The binder covered a surface made mostly of loops, with exposed aromatic and aliphatic side chains set among polar ones and a helical stretch alongside. That surface belonged to a bacterial DUF192 domain-containing protein, and the binder was a nanobody. All structures and binding effects here were computed, not measured, and may be mistaken.

Target sequence: MKIRTHLKSGMKLVDMKLCGTSLQVEVASTPAEKQKGLMFRQALPENQGMLFRFNKPQQVSFWMDNTAIPLDVGFFTGDGKLREVHSLKPFDLNSVSSKRKDIQYALEVNRGWFKHHCQ

Starting nanobody: QVQLQESGGGLVQAGGSLRLSCVASGRTSNINNIVWFRQAPGKERKFVAAIQGSNTYYAESVKGRFTISRDNAKNTVHLQMNSLKPEDTAVYYCHSSDDYGEEQYWGKGTQVTVSS

Predicted starting complex, target first:
């Protein structure tokens, strides 16, 4: 695993594989990083995303304040298994919450990515 | 600290046009990121249009009918609303935040009423 710094955000950039496909993800770990997320971004390359890390299993909620990119979010338990996928509407202030209460990671990718690569 | 004030609302017949303005004051900083939302009585605020830098974005329900633009000299963002429909009736709010997404600013809103 190579760890690099994303030139635009300063976040850690990590290579990962999911559903047989390689991704580059920025890792959002601090509260400030998670709050900003992909706000103000104009585009996200096809096999890039943002991985949100939570310090304990919990129910998680995502919104699209100031977020123009059409996104899907995948919710993972601490064992790295994908449990839920949800669509996020650009600029929608209504939160999308996980159904599970044991989520420890979330991955935001371009809309359609999970359907295209994981099915 | 930024203060936002909307204007230009009113009563108009279906098919008509209105031009809303969102004026920023309190700081001389730019109006680089402005989002318009609207809220009908008893409903949630819904996205209408956004300008972020040189990019514009529209809700599907208004695409082709509404145009957002920025006048930096007057610290103002405009929403030109054409071909208005009764379902466009709402209070329209402009929204901004700082570059880090930490502070949120809202105007007090301007009423748009479209009669059939």

Numbering runs sequentially along each chain, not by an antibody scheme. At the start, the nanobody's V35, F47, A50, Q52 and Y57 surrounded target F91. Its N33 and Q52 lay against target F40, while F37 and W106 covered target L93. The CDR3 loop made hydrogen bonds to target Q35, D65 and N66. Each trial mutated the incumbent, meaning the best design so far, and was compared with it.

## Trial 1: G101W

G101, in CDR3, hydrogen-bonded through its backbone to target Q35. For the G101W variant, predicted affinity fell far below the incumbent's. No reliable pose emerged, so the new contacts were unknown. Glycine permits tight approaches and unusual backbone angles, and tryptophan may have prevented either.

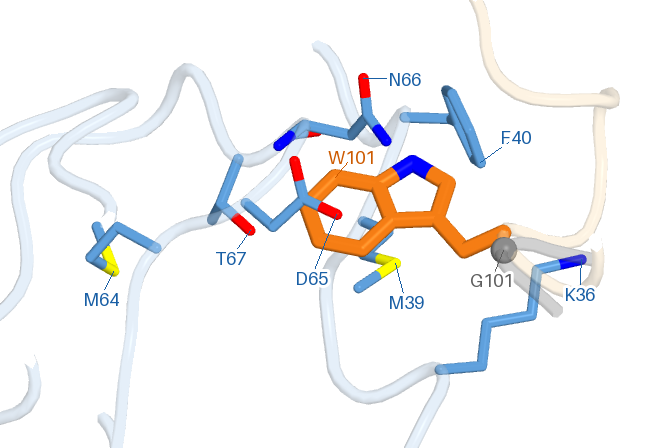
G101W laid onto the earlier pose near target K36, M39, F40 and N66, with the old side chain gray, the new one orange and target residues blue. In every panel, a dashed line is a polar contact in that particular model; the text goes by what most predictions agree on, which may be fewer bonds.

## Trial 2: G101P

Proline replaced the same glycine, whose backbone bonded to target Q35. Following G101P, the modelled complex was much less stable, and its geometry was uncertain. Proline has no backbone NH and locks the chain into a narrow range of angles, which may have been incompatible with this part of the loop.

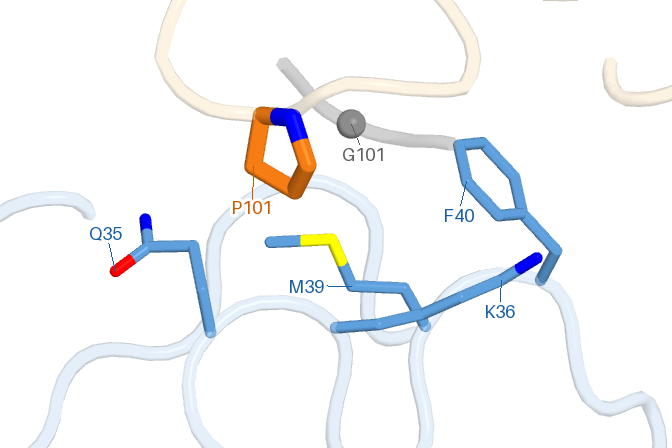
G101P with target Q35, K36, M39 and F40.

## Trial 3: E102Q

E102, the next CDR3 residue, only grazed target Q35. Computed scoring placed E102Q above the incumbent, and it was carried forward. Q102 rested against target A32 and Q35, and the binder's H95 gained packing against target D65. Glutamine keeps glutamate's shape without its charge, probably making it cheaper to draw out of water and against the helix.

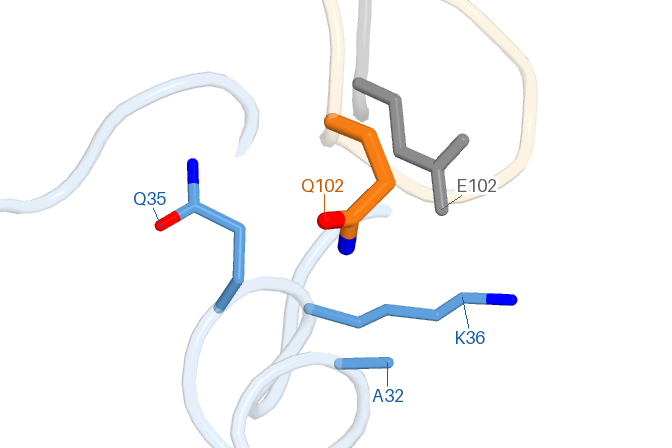
E102Q with target A32, Q35 and K36.

## Trial 4: Y100R/Q104H

In CDR3, Y100 brushed target K36, and Q104 now made only slight contact with target Q35 and D65. Predicted affinity fell for Y100R/Q104H. R100 skimmed target Q35 and M39, while H104 lay against target W63 and hydrogen-bonded to D65. The binder's H95 lost both its bond and its packing with that aspartate. The new histidine may have competed with it, but the two mutations' effects could not be separated.

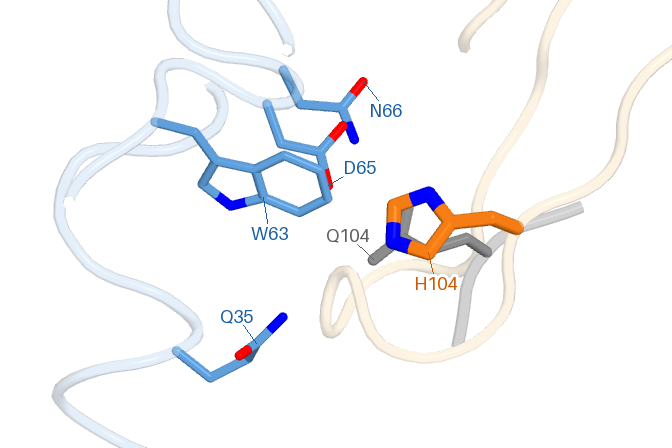
Q104H with target Q35, W63, D65 and N66.

## Trial 5: Y100D

Aspartate replaced Y100, with its light touch on target K36. Following Y100D, the complex was predicted to be less stable. D100 did form a salt bridge with K36, although the binder's H95 stopped packing against target D65. An exposed salt bridge often barely repays the cost of displacing water, and this one added an acid to an already acidic loop.

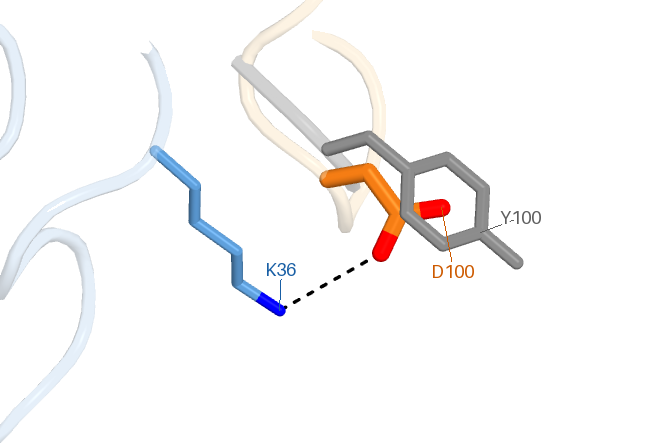
Y100D with target K36.

## Trial 6: G101K

Lysine took the place of G101, the backbone partner of target Q35. Computed scoring put G101K far below the incumbent. K101 held no lasting contact with the target. Elsewhere, the binder's S97 gained a hydrogen bond to target D65 and its D99 met target F40, suggesting that the loop had shifted to accommodate a side chain.

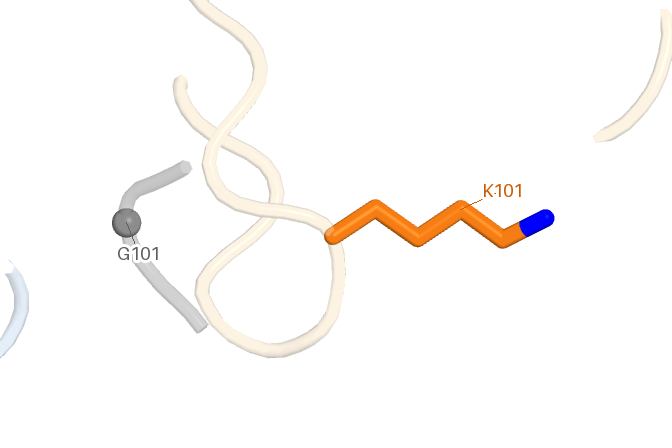
G101K, with the earlier binder laid onto the new pose.

## Trial 7: V35F/G101Q

V35, in CDR1, sat against target F91, and G101 bonded to target Q35. For V35F/G101Q, predicted affinity dropped sharply, and the binder could not be placed with confidence. Phenylalanine may have crowded the space around F91, but losing the glycine could have been enough by itself.

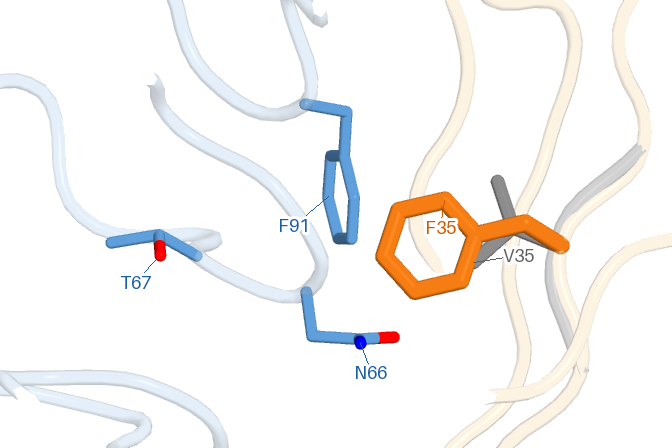
V35F laid onto the earlier pose near target N66, T67 and F91.

## Trial 8: Q102I

Q102 lay against target A32 and Q35. Following Q102I, the modelled complex was about equally stable, so the incumbent stayed. I102 only brushed Q35, and the binder's H95 lost its packing on target D65. That isoleucine did about as well suggested that shedding glutamate's charge had mattered more than gaining an amide.

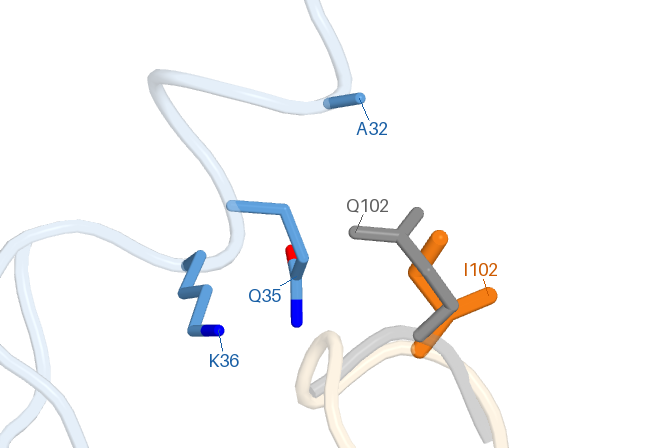
Q102I with target A32, Q35 and K36.

## Trial 9: S54G/E103D

Neither S54, in CDR2, nor E103, in CDR3, had a persistent contact with the target. Computed scoring placed S54G/E103D below the incumbent. The new residues stayed clear too, yet the binder's H95 lost its packing on target D65, as did Q102 on target Q35. An indirect change in loop shape or flexibility was plausible, from either mutation.

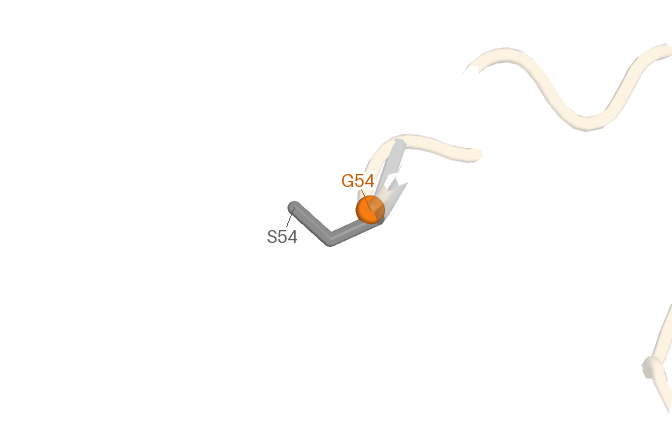
S54G in close-up, with no target residue near enough to draw.

## Trial 10: S97N/G101V

In CDR3, S97 hydrogen-bonded to target N66 and G101 to target Q35. Predicted affinity fell steeply for S97N/G101V. Both bonds disappeared: N97 merely grazed target M39, F40, D65 and N66, and V101 made no stable contact. Asparagine may have been too large for serine's site, though the glycine replacement prevented a separate verdict.

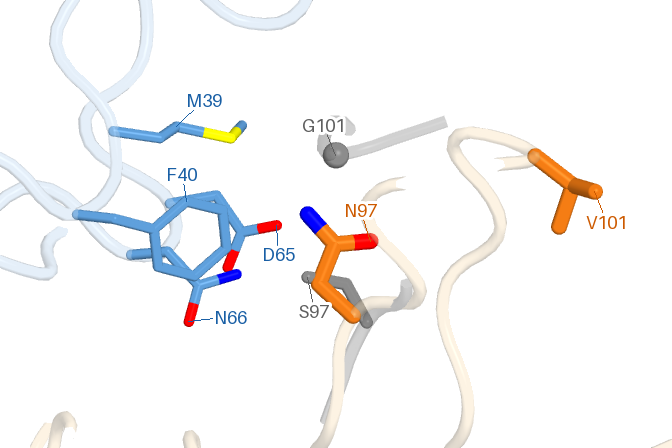
S97N/G101V with target M39, F40, D65 and N66.

## Trial 11: N33W/Q52E

N33, in CDR1, leaned on target F40. Q52, in CDR2, touched target F40 and F91 and hydrogen-bonded to the backbone of target N66. Following N33W/Q52E, the predicted complex was far less stable and had no dependable pose. Tryptophan could have crowded F40, or glutamate could have put an unpaired charge between two aromatic rings.

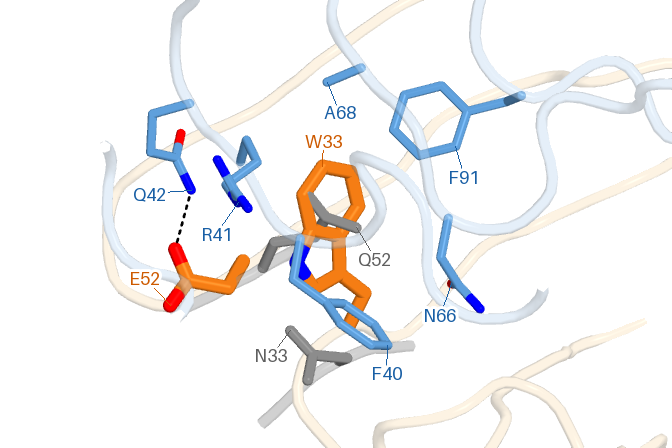
N33W/Q52E with target F40, R41, Q42, N66, A68 and F91.

## Trial 12: Q104S

Q104 made only glancing contact with target Q35 and D65. Computed scoring put Q104S above the incumbent, which it replaced. S104 kept no regular contact, the binder's H95 lost both interactions with target D65, and Q102 stopped packing on target Q35. These losses did not explain the gain. A smaller side chain may have let the loop settle differently, since Q102 now hydrogen-bonded to the backbone of target A32.

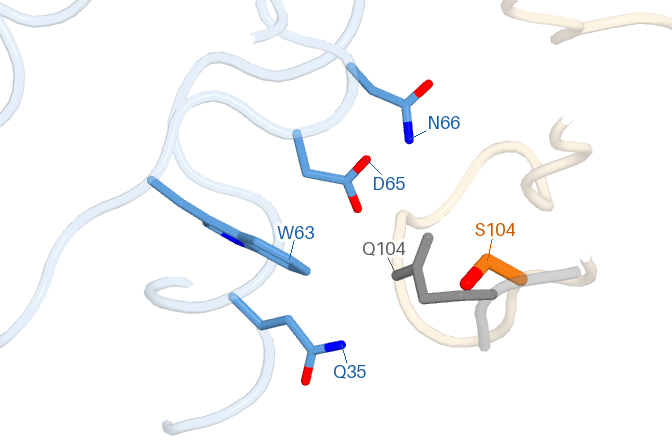
Q104S with target Q35, W63, D65 and N66.

## Trial 13: I34V/Y100R

I34, in CDR1, had no sustained target contact, while Y100 now brushed target K36 and F40. For I34V/Y100R, predicted affinity rose, and both mutations joined the incumbent. V34 stayed off the target and R100 brushed the same two residues, so the contacts offered no explanation. Neither mutation could be credited alone, especially as Y100R had been part of the losing pair in trial 4.

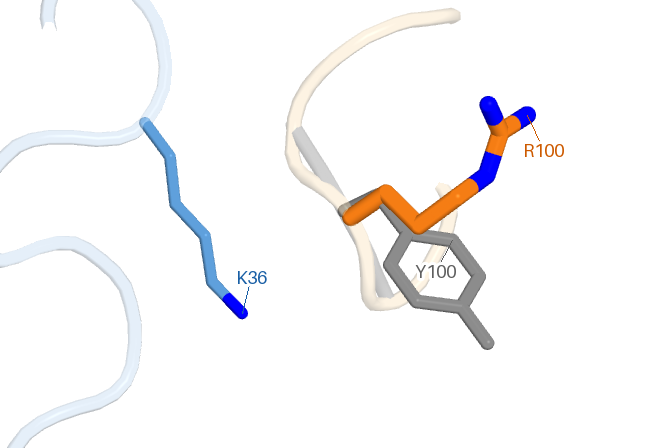
Y100R with target K36.

## Trial 14: Q102E

Q102 rested on target A32 and hydrogen-bonded to its backbone. Following Q102E, which restored the starting residue, the modelled complex was much less stable, with no trustworthy pose. Glutamate's carboxylate cannot donate a hydrogen bond, and its charge was probably costly so near the helix. The starting design had bound with E102 in the model, so the intervening mutations may have made this position more sensitive.

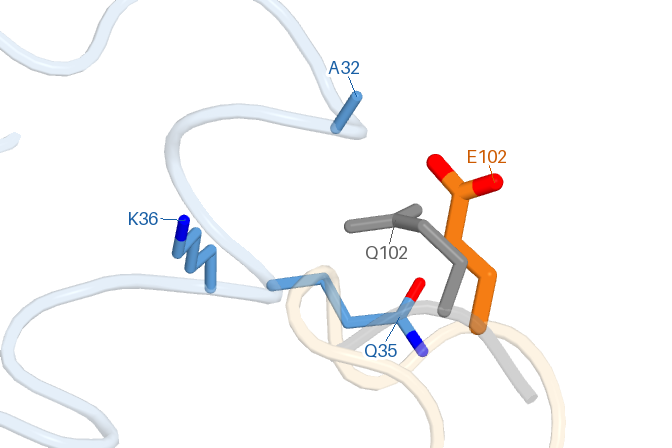
Q102E laid onto the earlier pose near target A32, Q35 and K36.

## Trial 15: N55H

N55, in CDR2, both packed against and hydrogen-bonded to target Q42. Computed scoring placed N55H roughly level with the incumbent, and it was not kept. H55 preserved the packing without the bond, which suggested that the bond contributed little or that the ring compensated for it.

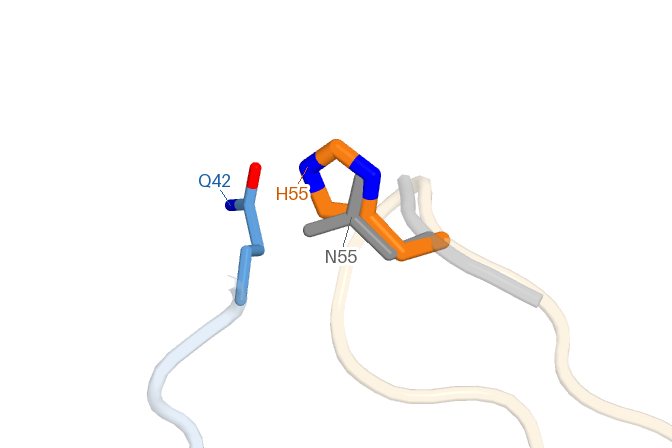
N55H with target Q42.

## Trial 16: G101Y

G101 still bonded through its backbone to target Q35. For G101Y, predicted affinity fell. Y101 found no steady partner, and the binder's Q102 lost both interactions with target A32. Its D99 exchanged a backbone hydrogen bond to target K36 for a salt bridge, and gained packing on target F40. The loop apparently rearranged, recovering too little to offset what it lost at the helix.

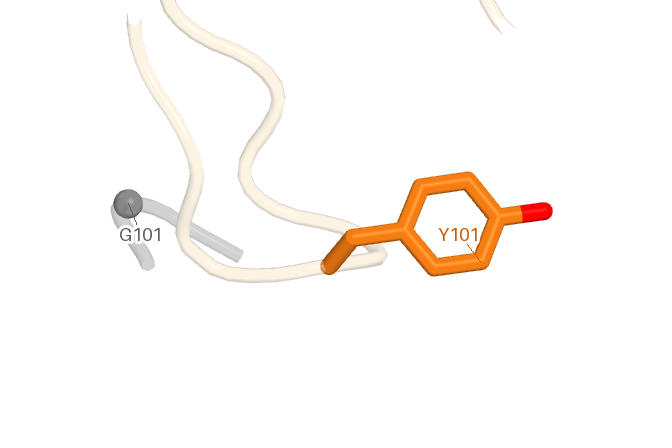
G101Y, with the earlier binder laid onto the new pose.

## Trial 17: A50K/D98E

A50, in CDR2, sat against target F91, and D98, in CDR3, grazed target F40. Following A50K/D98E, the predicted complex was far less stable, and its arrangement could not be established. A long, charged lysine in alanine's small space beside F91 was the likelier cause, although D98E was never tested alone.

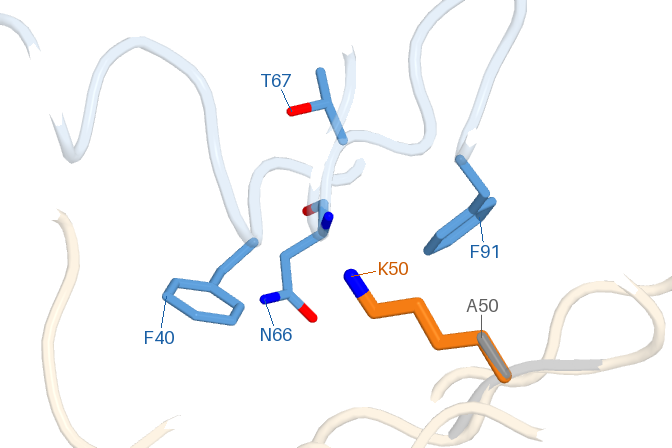
A50K laid onto the earlier pose near target F40, N66, T67 and F91.

## Trial 18: G101W

Tryptophan again replaced G101 and its backbone link to target Q35, now in a loop carrying R100, Q102 and S104. Computed scoring put G101W far below the incumbent. W101 made no enduring contact, and the binder's D99 lost its backbone bond to target K36 while gaining packing on F40. The altered loop still seemed to need glycine to lie against the helix.

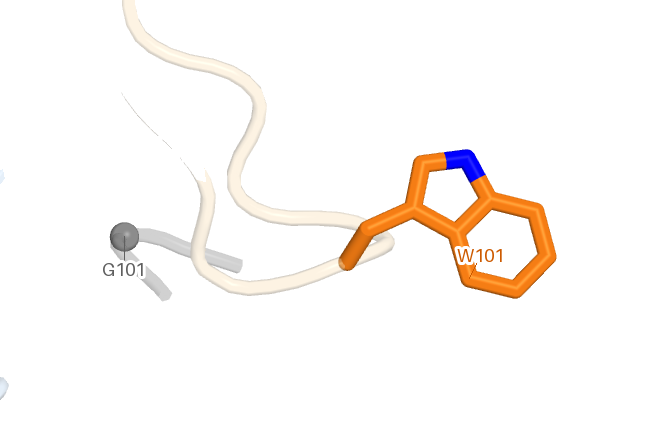
G101W, with the earlier binder laid onto the new pose.

## The resulting design

The best design came from trial 13 and carried I34V/Y100R/E102Q/Q104S. It was predicted to bind far better than the start, with a confidently modelled interface.

Final nanobody: QVQLQESGGGLVQAGGSLRLSCVASGRTSNINNVVWFRQAPGKERKFVAAIQGSNTYYAESVKGRFTISRDNAKNTVHLQMNSLKPEDTAVYYCHSSDDRGQESYWGKGTQVTVSS

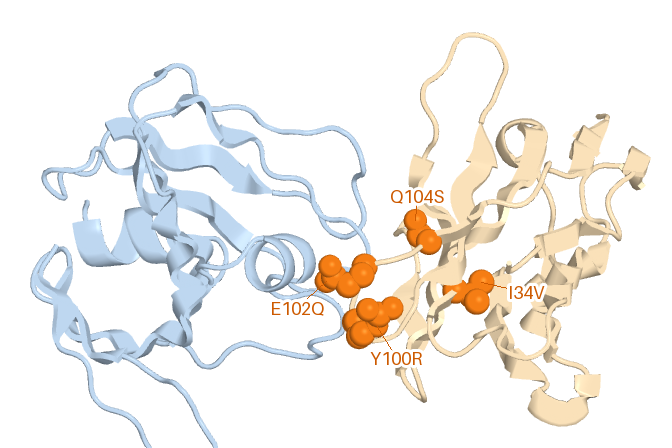
The whole final complex, with the target pale blue, the binder pale orange and the side chains that differ from the start as orange spheres.

## What this target wants from a binder

The predictions favored keeping the original cover over the target's hydrophobic residues. Binder V35, A50 and Q52, with aromatic F47 and Y57, enclosed target F91. Binder N33 and Q52 met target F40, and F37 and W106 covered target L93. Variants adding bulk or charge around F40 and F91 fared badly, though always as double mutants. Polar binder side chains supplied hydrogen bonds: Q52 and S97 to target N66, E44 to target N94, and N55 to target Q42, where histidine served about as well.

Along the target's helix, the clearest preference was for glycine at binder position 101, bonded through its backbone to target Q35 while the backbone of binder D99 held target K36. Every variant without that glycine was predicted to bind less well. The predictions also favored an uncharged residue at binder position 102, beside target A32, and a small serine at 104, even without the binder's bonds to target D65. Binder V34 and R100 were supported only as a pair. Glutamate at 102 and aspartate at 100 were disfavored, the latter despite a salt bridge, suggesting that the fit of the whole loop counted for more than any added contact.